Antibody Fv variants against a Chloroflexota peptidase A2 domain-containing protein

The target was a peptidase A2 domain-containing protein from Chloroflexota, possibly a single domain of it.

Target sequence: MNYAYLSDYAPPAPALQISLGYPAGVLSVGPVTAIVDTGADGTLIPRVLIEDVGAPFVDDVRIRSHWGEWRNAPVFAVDIGVGEMRLPGVEVVGDEWGQEIVLGRNVLNRLVLLLDGPHGLVRLLNSGLALPRGADSCQTDPHWF

Starting Fv, numbered sequentially along each chain: VH: QVQLQESGPGLVKPSETLSLTCTVSGFSDPFYYIHWVRQAPGKGLEWLGVISTEEYTYYNTPFTSRLTISVDTSKNQFSLKLSSVTAADTAVYYCARLGLDAFDHWGQGTLVTVSS VL: EIVLTQSPDFQSVTPKEKVTITCRASQSVKPYLHWYQQKPDQSPKLLIKHASTLQSGIPSRFSGSGSGTDFTLTINSLEAEDAATYYCQQAQSNPLTFGQGTKLEIK

This is the structural model for those sequences.
């Protein structure tokens, strides 16, 4: 499946279309655009979307800004639909201020993606690929962002 | 083609642990949910709980103290254990796959009888 | 938890007649309601998803309607093979719940 880069960014950003749902429930929100960010440890989802799916609270984590400042952020469990796949029980940070979904490595490491910058396309290649047991969640590690 | 098959002993003594296995085949997606549903003789369907291939679990409230659902993804096997069983746990036990939106594949079910 | 109440519990019907089964939810499930058919000694079979979407391979005599709390399964021209128990199931929230079932028999 092919997804266009977002030209609203300079330079254009790779992106996917995803759906969101309550774990093991209906994928009731989406499709929505999510930014592919391999530099991010964790995934950010706007709090309003978290509330729309009714995602359960998991825990608070401490995250470190670029300036070294520590902040608490709430973590929720969601299912993420992408292409023909459903990623179960993904831990995500509820973002109070931003409007954008940022897919970090806790999602991207479950996908096989081709980033075709010259054509401005992201190609999702996942088919029959078994991954090792995923990490037990986003760590409370300071490098989520 | 996706297939699900439940297996396990058909008779369990009261107070012991009921143990079942669901073997899944023909499914190419590495990420999915398996649900366990039971049906007492002559009764309706009762949802027990769910597990994902990445071990996310949720148990129906009456079973949280007695139910354990687990997975061995290397064998495509999902296990159910229900401890301290009574005659009320006599039922046909199904495993079912959640597709993108609904239970689109069910095992054939296995009858478990709890009797002295 | 969301309770689903089906009506009727049982119905004896004549072939080629129209049959209507209702499912009422204790709170809104939006369109996230599914219908299953279960024949004796068989596993449930998905008929309709999201209130009204007919599953692939299901005869067009089956249809579903409704939203929120009130849902209907309709069999427009009943056939002998439609003798079964029918269940509604909500997928709005955990725990997932089923209606108590509606048994159809052929006269």
């Amino acid at each position: 499946m092919n997804y266009a880069y977002l030209s609203d960014y300079a330079p254009p950003a790779p992106a996917l279309q995803i759906s969101l749902g309550y774990p093991a429930g209906v994928l009731s929100v989406g499709p929505v655009t999510a930014i592919v960010d391999t530099g991010a440890d964790g995934t950010l989802i706007p709090r309003v979307l978290i509330e729309d799916v009714g995602a359960p609270f998991v825990d608070d984590v401490r995250i470190r800004s670029h300036w070294g400042e520590w902040r608490n952020a709430p973590v929720f469990a969601v299912d993420i639909g992408v292409g023909e796949m459903r990623l179960p029980g993904v831990e995500v940070v509820g973002d109070e201020w931003g409007q954008e979904i940022v897919l970090g490595r806790n999602v991207l490491n479950r996908l096989v993606l081709l980033l075709d910058g010259p054509h401005g396309l992201v190609r999702l290649l996942n088919s029959g690929l078994a991954l090792p047991r995923g990490a037990d969640s986003c760590q409370t590690d300071p490098h989520w962002f | 083609q996706v297939q699900l098959q439940e297996s396990g002993p058909g008779l369990v003594k009261p107070s012991e642990t009921l143990s079942l296995t669901c073997t899944v085949s023909g499914f190419s997606d590495p990420f999915y949910y398996i649900h366990w549903v039971r049906q007492a003789p002559g009764k309706g369907l009762e949802w027990l709980g769910v597990i994902s291939t990445e071990e996310y679990t949720y148990y129906n409230t009456p079973f949280t103290s007695r139910l354990t659902i687990s997975v061995d993804t290397s064998k495509n096997q999902f296990s159910l254990k229900l401890s301290s069983v009574t005659a009320a746990d006599t039922a046909v036990y199904y495993c079912a796959r959640l597709g993108l939106d609904a239970f689109d594949h069910w095992g054939q079910g296995t009858l478990v009888t709890v009797s002295s | 938890e969301i309770v689903l109440t089906q009506s009727p519990d049982f119905q004896s019907v004549t072939p080629k007649e129209k049959v209507t089964i209702t499912c009422r939810a204790s709170q809104s499930v939006k369109p996230y309601l599914h219908w299953y058919q279960q024949k004796p000694d068989q596993s449930p079979k998905l008929l309709i998803k999201h209130a009204s979407t007919l599953q692939s391979g299901i005869p067009s005599r089956f249809s579903g309607s409704g939203s929120g709390t009130d849902f209907t399964l309709t069999i427009n021209s009943l056939e002998a093979e439609d003798a079964a128990t029918y269940y509604c199931q909500q997928a709005q929230s955990n725990p997932l719940t089923f209606g108590q079932g509606t048994k159809l028999e052929i006269k």

All structures and changes in binding described here were predicted by computation, and none was measured.

1. The first mutant carried VH E55→Y in CDR-H2, where the glutamate had formed a salt bridge with target R133. Predicted binding was essentially unchanged, and the starting design remained the template for further edits. The tyrosine made no lasting contact, while VH L100 gained one with target E84. The salt bridge was probably either worth little or offset by that gain.

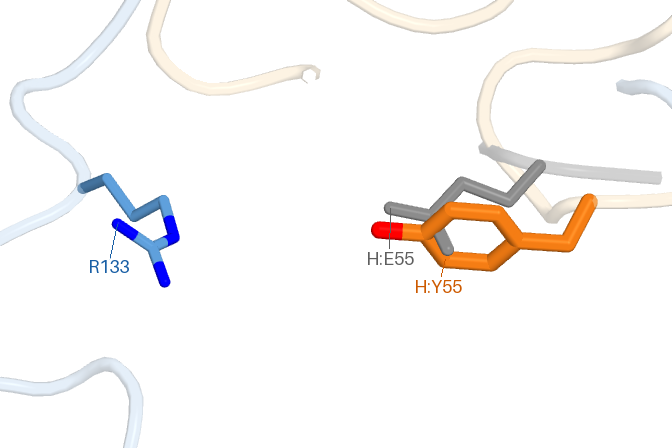
VH E55→Y beside target R133, with the old side chain in gray, the new one in orange and the target residue in blue. In every panel, a dashed line is a polar contact in that particular model; the text goes by what most predictions agree on, which may be fewer bonds.

2. VL N94→W replaced a CDR-L3 asparagine that had rested against target Y22. The mutant was predicted to bind far more weakly and was set aside. No reliable bound arrangement emerged, so its contacts could not be read. The indole may have been too large for the space beside this target loop.

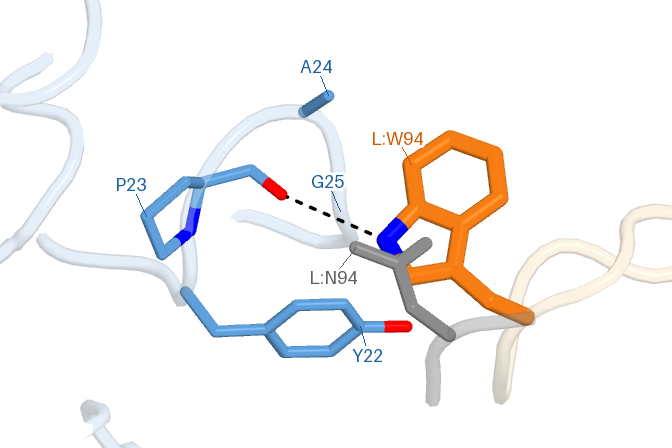
VL N94→W with target Y22, P23, A24 and G25.

3. In CDR-H3, VH G99→T added a side chain where glycine had only grazed target R86. Predicted affinity decreased sharply, and the template was kept. The complex could not be modelled with confidence. Glycine allows backbone angles that a β-branched residue disfavors, so threonine may have distorted the loop.

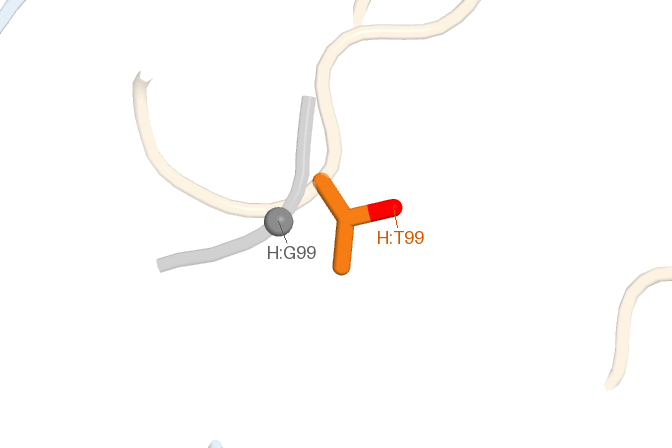
The site of VH G99→T in CDR-H3.

4. VH F103→L changed a CDR-H3 residue that had no persistent contact with the target. The edit was predicted to improve binding greatly, and this mutant became the template. Leucine did not engage the target either, and VH E54 lost its salt bridge with target R110, so the contacts did not explain the gain. A smaller hydrophobic residue at the base of the loop may have let it settle differently.

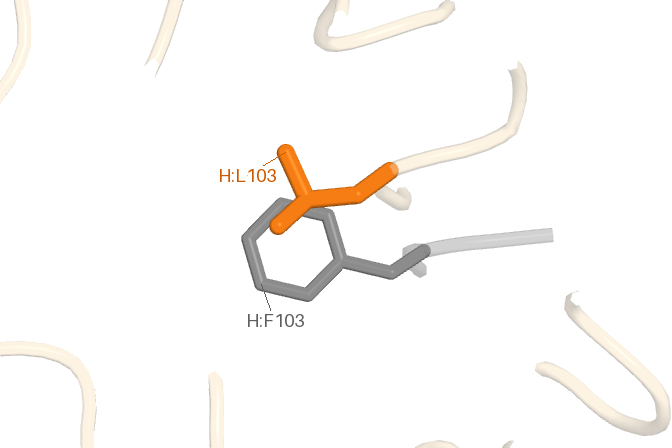
The site of VH F103→L in CDR-H3.

5. VH D101→R reversed the charge of a CDR-H3 residue that had lightly touched target L27 and R86. Predicted binding was reduced, and the aspartate was retained. The arginine kept only a marginal contact with target R86. Bringing two positive side chains together was a plausible cause of the loss.

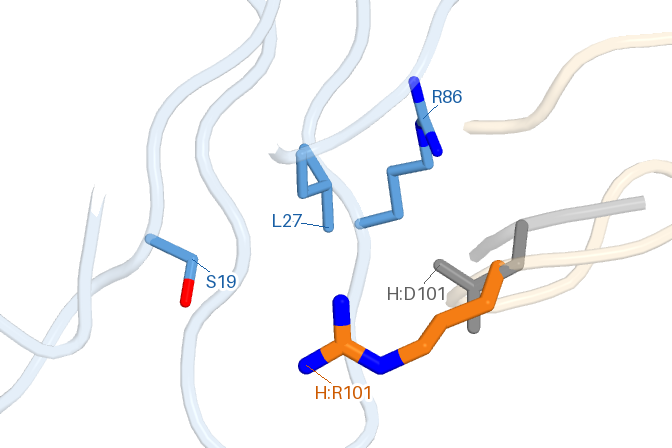
VH D101→R with target S19, L27 and R86.

6. VH E54→W altered a CDR-H2 glutamate that, in this template, only brushed target P88 and R110. This mutant was predicted to bind more weakly and was not carried forward. Tryptophan lay against target P88 and G89, but VH S52 lost its own contact with that proline. The large ring seemed to have won its place at a neighbor's expense.

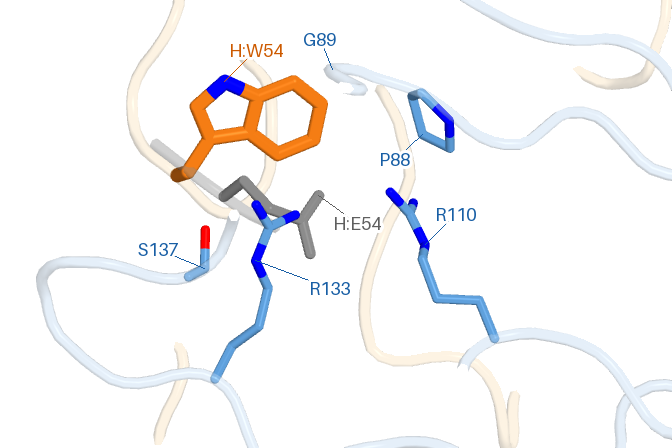
VH E54→W with target P88, G89, R110, R133 and S137.

7. VH V50→M lengthened a CDR-H2 side chain that had sat against target A24. Predicted affinity decreased, so valine stayed. Methionine still reached target A24, but the Fv shifted on the target. VH E54 regained its salt bridge with target R110, VH Y56 met target G89, and VL S93 formed a backbone hydrogen bond with target Y22, while VH L100 came away from target L27. The longer side chain probably forced a poorer overall fit, despite the added contacts.

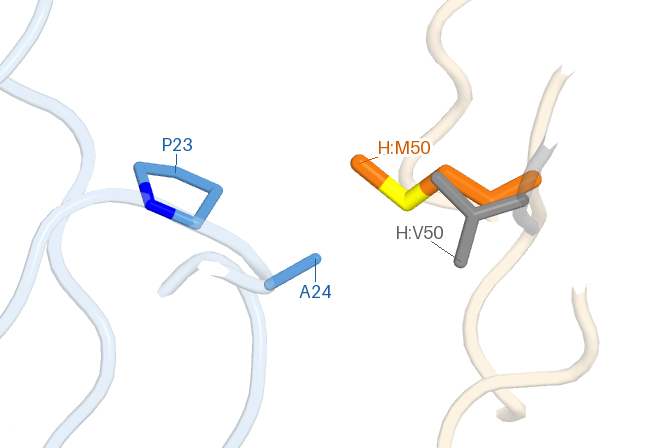
VH V50→M with target P23 and A24.

8. In CDR-L1, VL Y32→E replaced a tyrosine that had packed against target V26 and S28. The edit was predicted to impair binding severely and was dropped. The mutant had no dependable placement on the target. A charged carboxylate was likely a poor substitute for an aromatic ring covering a nonpolar valine.

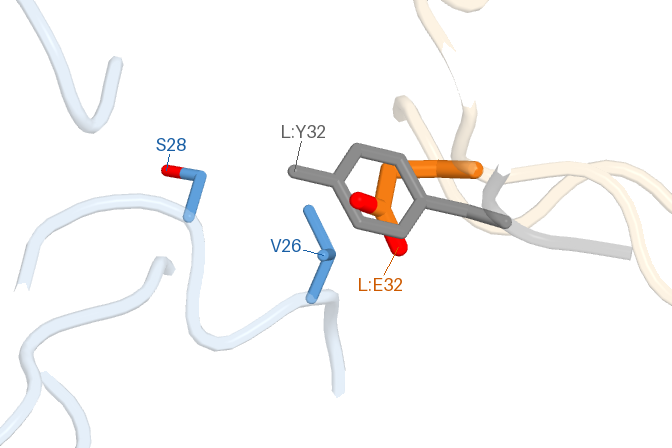
VL Y32→E with target V26 and S28.

9. VH L98→T put a shorter, more polar residue in CDR-H3, where leucine had contacted target A24 and R86. Predicted binding was greatly reduced, leaving the template as it was. The bound structure was too uncertain to assign contacts. Threonine presumably lacked the reach and nonpolar surface to fit against the alanine and the aliphatic stem of the arginine.

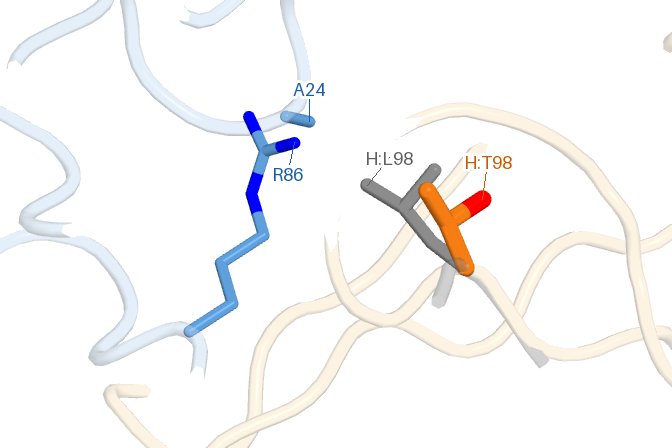
VH L98→T, overlaid on the template's pose, with target A24 and R86.

10. VH T53→S removed a methyl group from a CDR-H2 residue with no stable target contact. The mutant was predicted to bind much more weakly, and threonine was kept. Serine made no stable contact either, although VH E54 gained a salt bridge with target R110 and VL S93 a backbone hydrogen bond with target Y22. These changes did not account for the loss. The threonine may have helped hold the loop in shape.

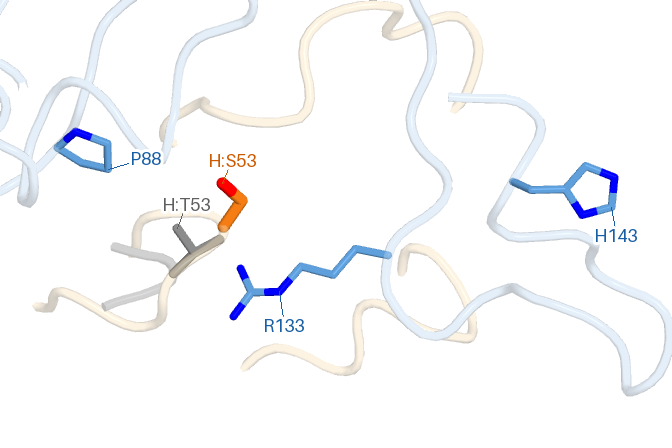
VH T53→S with target P88, R133 and H143.

11. VH Y33→M replaced a CDR-H1 tyrosine that had packed against target P23, A24, D79 and P88, with hydrogen bonds to D79 and the A24 backbone. Predicted affinity decreased steeply, and the edit was discarded. No trustworthy complex was obtained. Methionine remained hydrophobic but had neither the flat ring nor the hydroxyl, which together probably suited this partly polar site.

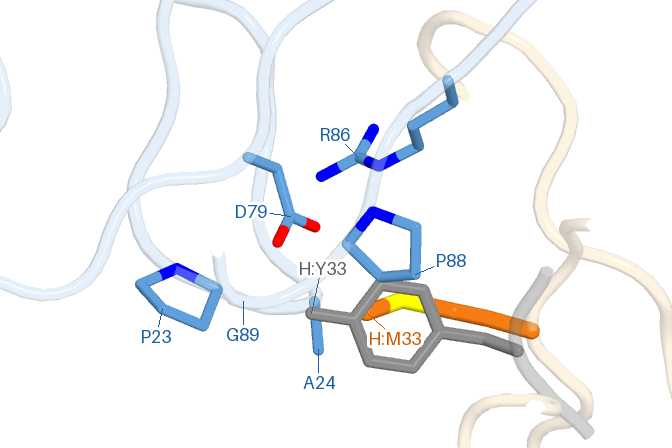
VH Y33→M with target P23, A24, D79, R86, P88 and G89.

12. Also in CDR-H1, VH F31→D placed an acid where phenylalanine had leaned on target P88 and R110. This mutant was predicted to bind more tightly and became the template, now carrying VH L103 and D31. Aspartate kept the contact with target P88 and formed a salt bridge with target R110, and VH E54 paired with the same arginine again. Complementing the arginine's charge appeared more useful than laying a ring against it.

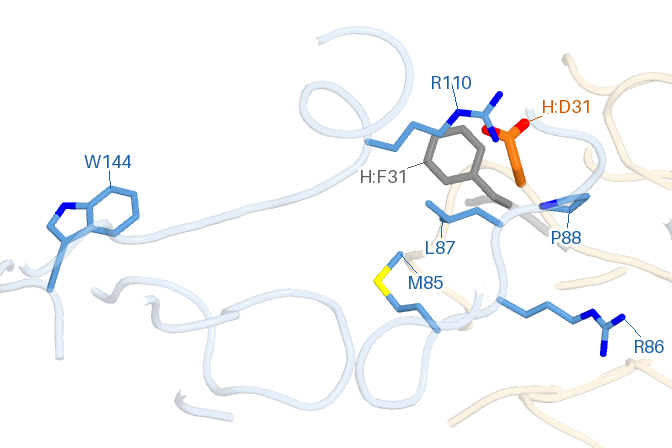
VH F31→D with target M85, R86, L87, P88, R110 and W144.

13. VH L98→W enlarged the CDR-H3 leucine, which in the current template lay against target R86. The edit was predicted to impair binding heavily, and leucine was retained. The Fv could not be placed reliably. Taken with the threonine mutant, this suggested a closely fitted space that a small polar residue underfilled and an indole overfilled.

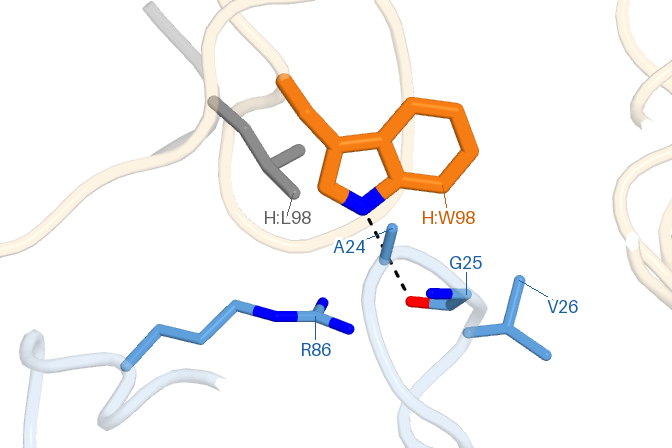
VH L98→W with target A24, G25, V26 and R86.

14. VH D29→V made a CDR-H1 position hydrophobic where aspartate had touched target M85. A large decrease in predicted affinity followed, and the template was unchanged. Valine held no steady contact, VH D31 lost its packing against target P88, and VH E54 lost its salt bridge with target R110. The spread of these losses suggested that the aspartate had helped position CDR-H1 and its surroundings.

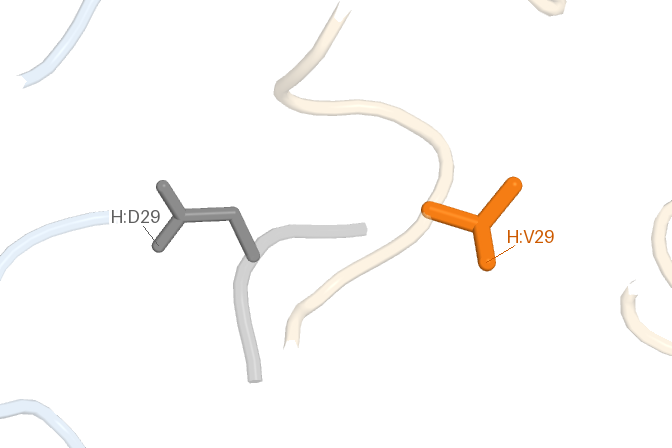
The site of VH D29→V, with the template overlaid on the mutant's pose.

15. In CDR-L3, VL A91→S added a hydroxyl to a residue in glancing contact with target V26. Predicted binding was reduced, so alanine stayed. Serine touched that valine just as lightly, and VL K49 gained a salt bridge with target E84. The contacts gave no clear reason for the loss, though a partly buried hydroxyl without a partner could have been costly.

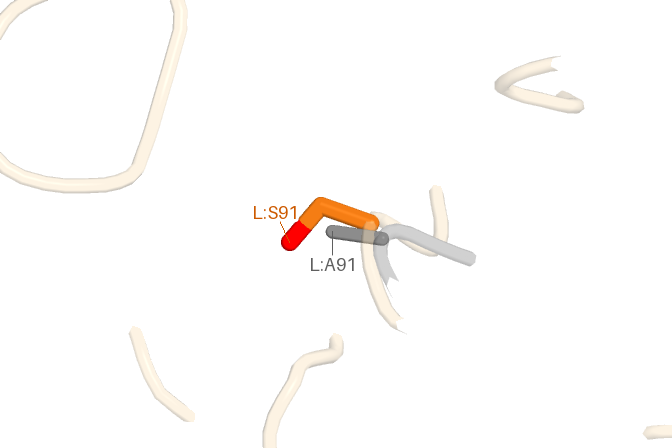
The site of VL A91→S in CDR-L3.

16. VH Y33→R exchanged the CDR-H1 tyrosine, which in this template lay against target A24, D79, R86 and P88 and still hydrogen-bonded to D79 and the A24 backbone. The mutant was predicted to bind far more weakly and was set aside. Its binding geometry was unresolved, leaving no evidence of a salt bridge with target D79. As with methionine, a flexible side chain apparently could not replace a rigid ring with a well-placed hydroxyl.

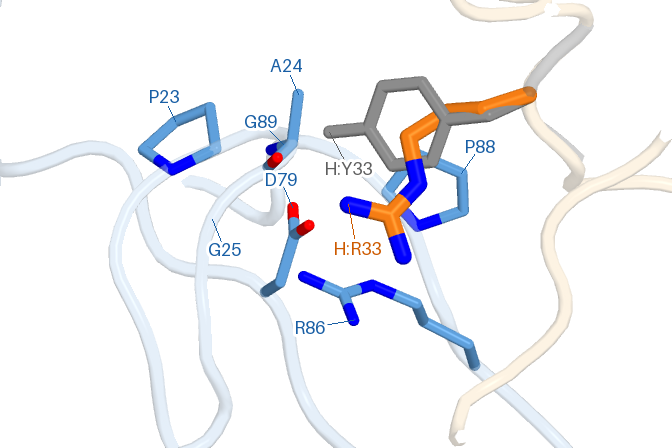
VH Y33→R, overlaid on the template's pose, with target P23, A24, G25, D79, R86, P88 and G89.

17. VH E54→L removed the CDR-H2 carboxylate that had formed a salt bridge with target R110. Predicted affinity increased, and the mutant became the template. Leucine only skimmed target P88 and G89, while VH L100 gained a contact with target E84. With VH D31 already paired to target R110, a second acid may have been unnecessary, and leucine may have fitted where tryptophan was too bulky. Tryptophan had been tried before VH D31 was present, however, so the comparison was indirect.

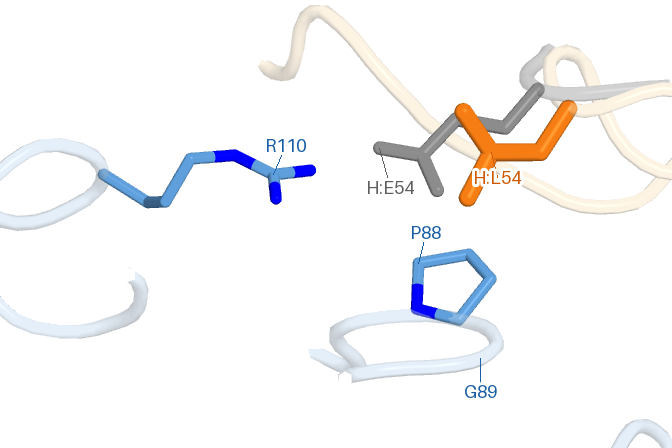
VH E54→L with target P88, G89 and R110.

The best design combined VH F31→D, E54→L and F103→L with an unchanged VL. It was predicted to bind far more tightly than the starting Fv, and its interface was modelled with confidence.

Final Fv: VH: QVQLQESGPGLVKPSETLSLTCTVSGFSDPDYYIHWVRQAPGKGLEWLGVISTLEYTYYNTPFTSRLTISVDTSKNQFSLKLSSVTAADTAVYYCARLGLDALDHWGQGTLVTVSS VL: EIVLTQSPDFQSVTPKEKVTITCRASQSVKPYLHWYQQKPDQSPKLLIKHASTLQSGIPSRFSGSGSGTDFTLTINSLEAEDAATYYCQQAQSNPLTFGQGTKLEIK

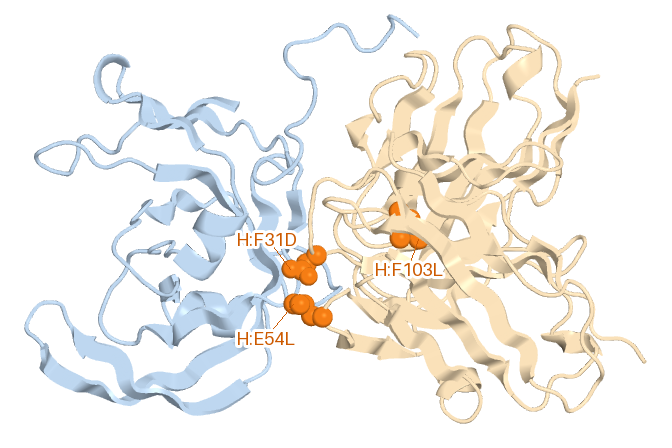
The whole final complex, with the target in pale blue, the Fv in pale orange and the side chains that differ from the start as orange spheres.

Against this target, the predictions favored an interface built around tyrosine at VH 33, packed against target A24, D79, R86 and P88 and hydrogen-bonded to D79 and the A24 backbone. Beside it, they favored aspartate at VH 31 to pair with target R110. Medium-sized aliphatic residues supplied much of the remaining fit: VH V50 met target A24, VH L98 met target R86, and VH L100, which was never edited, lay against target L27 and E84 with a backbone hydrogen bond to R86. Aromatic rings covered the neighboring target loop, with VL Y32 on target V26 and S28 and the untested VH Y56 on target P23 and A24. Leucine was preferred at VH 103 and, with VH D31 present, at VH 54, although neither made substantial contact.

The predictions disfavored replacing the tyrosines at VH 33 and VL 32, adding bulk at VH 50, VH 98 or VL 94, and placing tryptophan at VH 54. They also argued against a small polar residue at VH 98 and a positive charge at VH 101, near target R86. VH D29, T53 and G99 and VL A91 were best left alone despite their limited contact, possibly because they supported loop shape. An added salt bridge or hydrogen bond was not enough to signal tighter predicted binding, since several mutants gained one and still fared worse.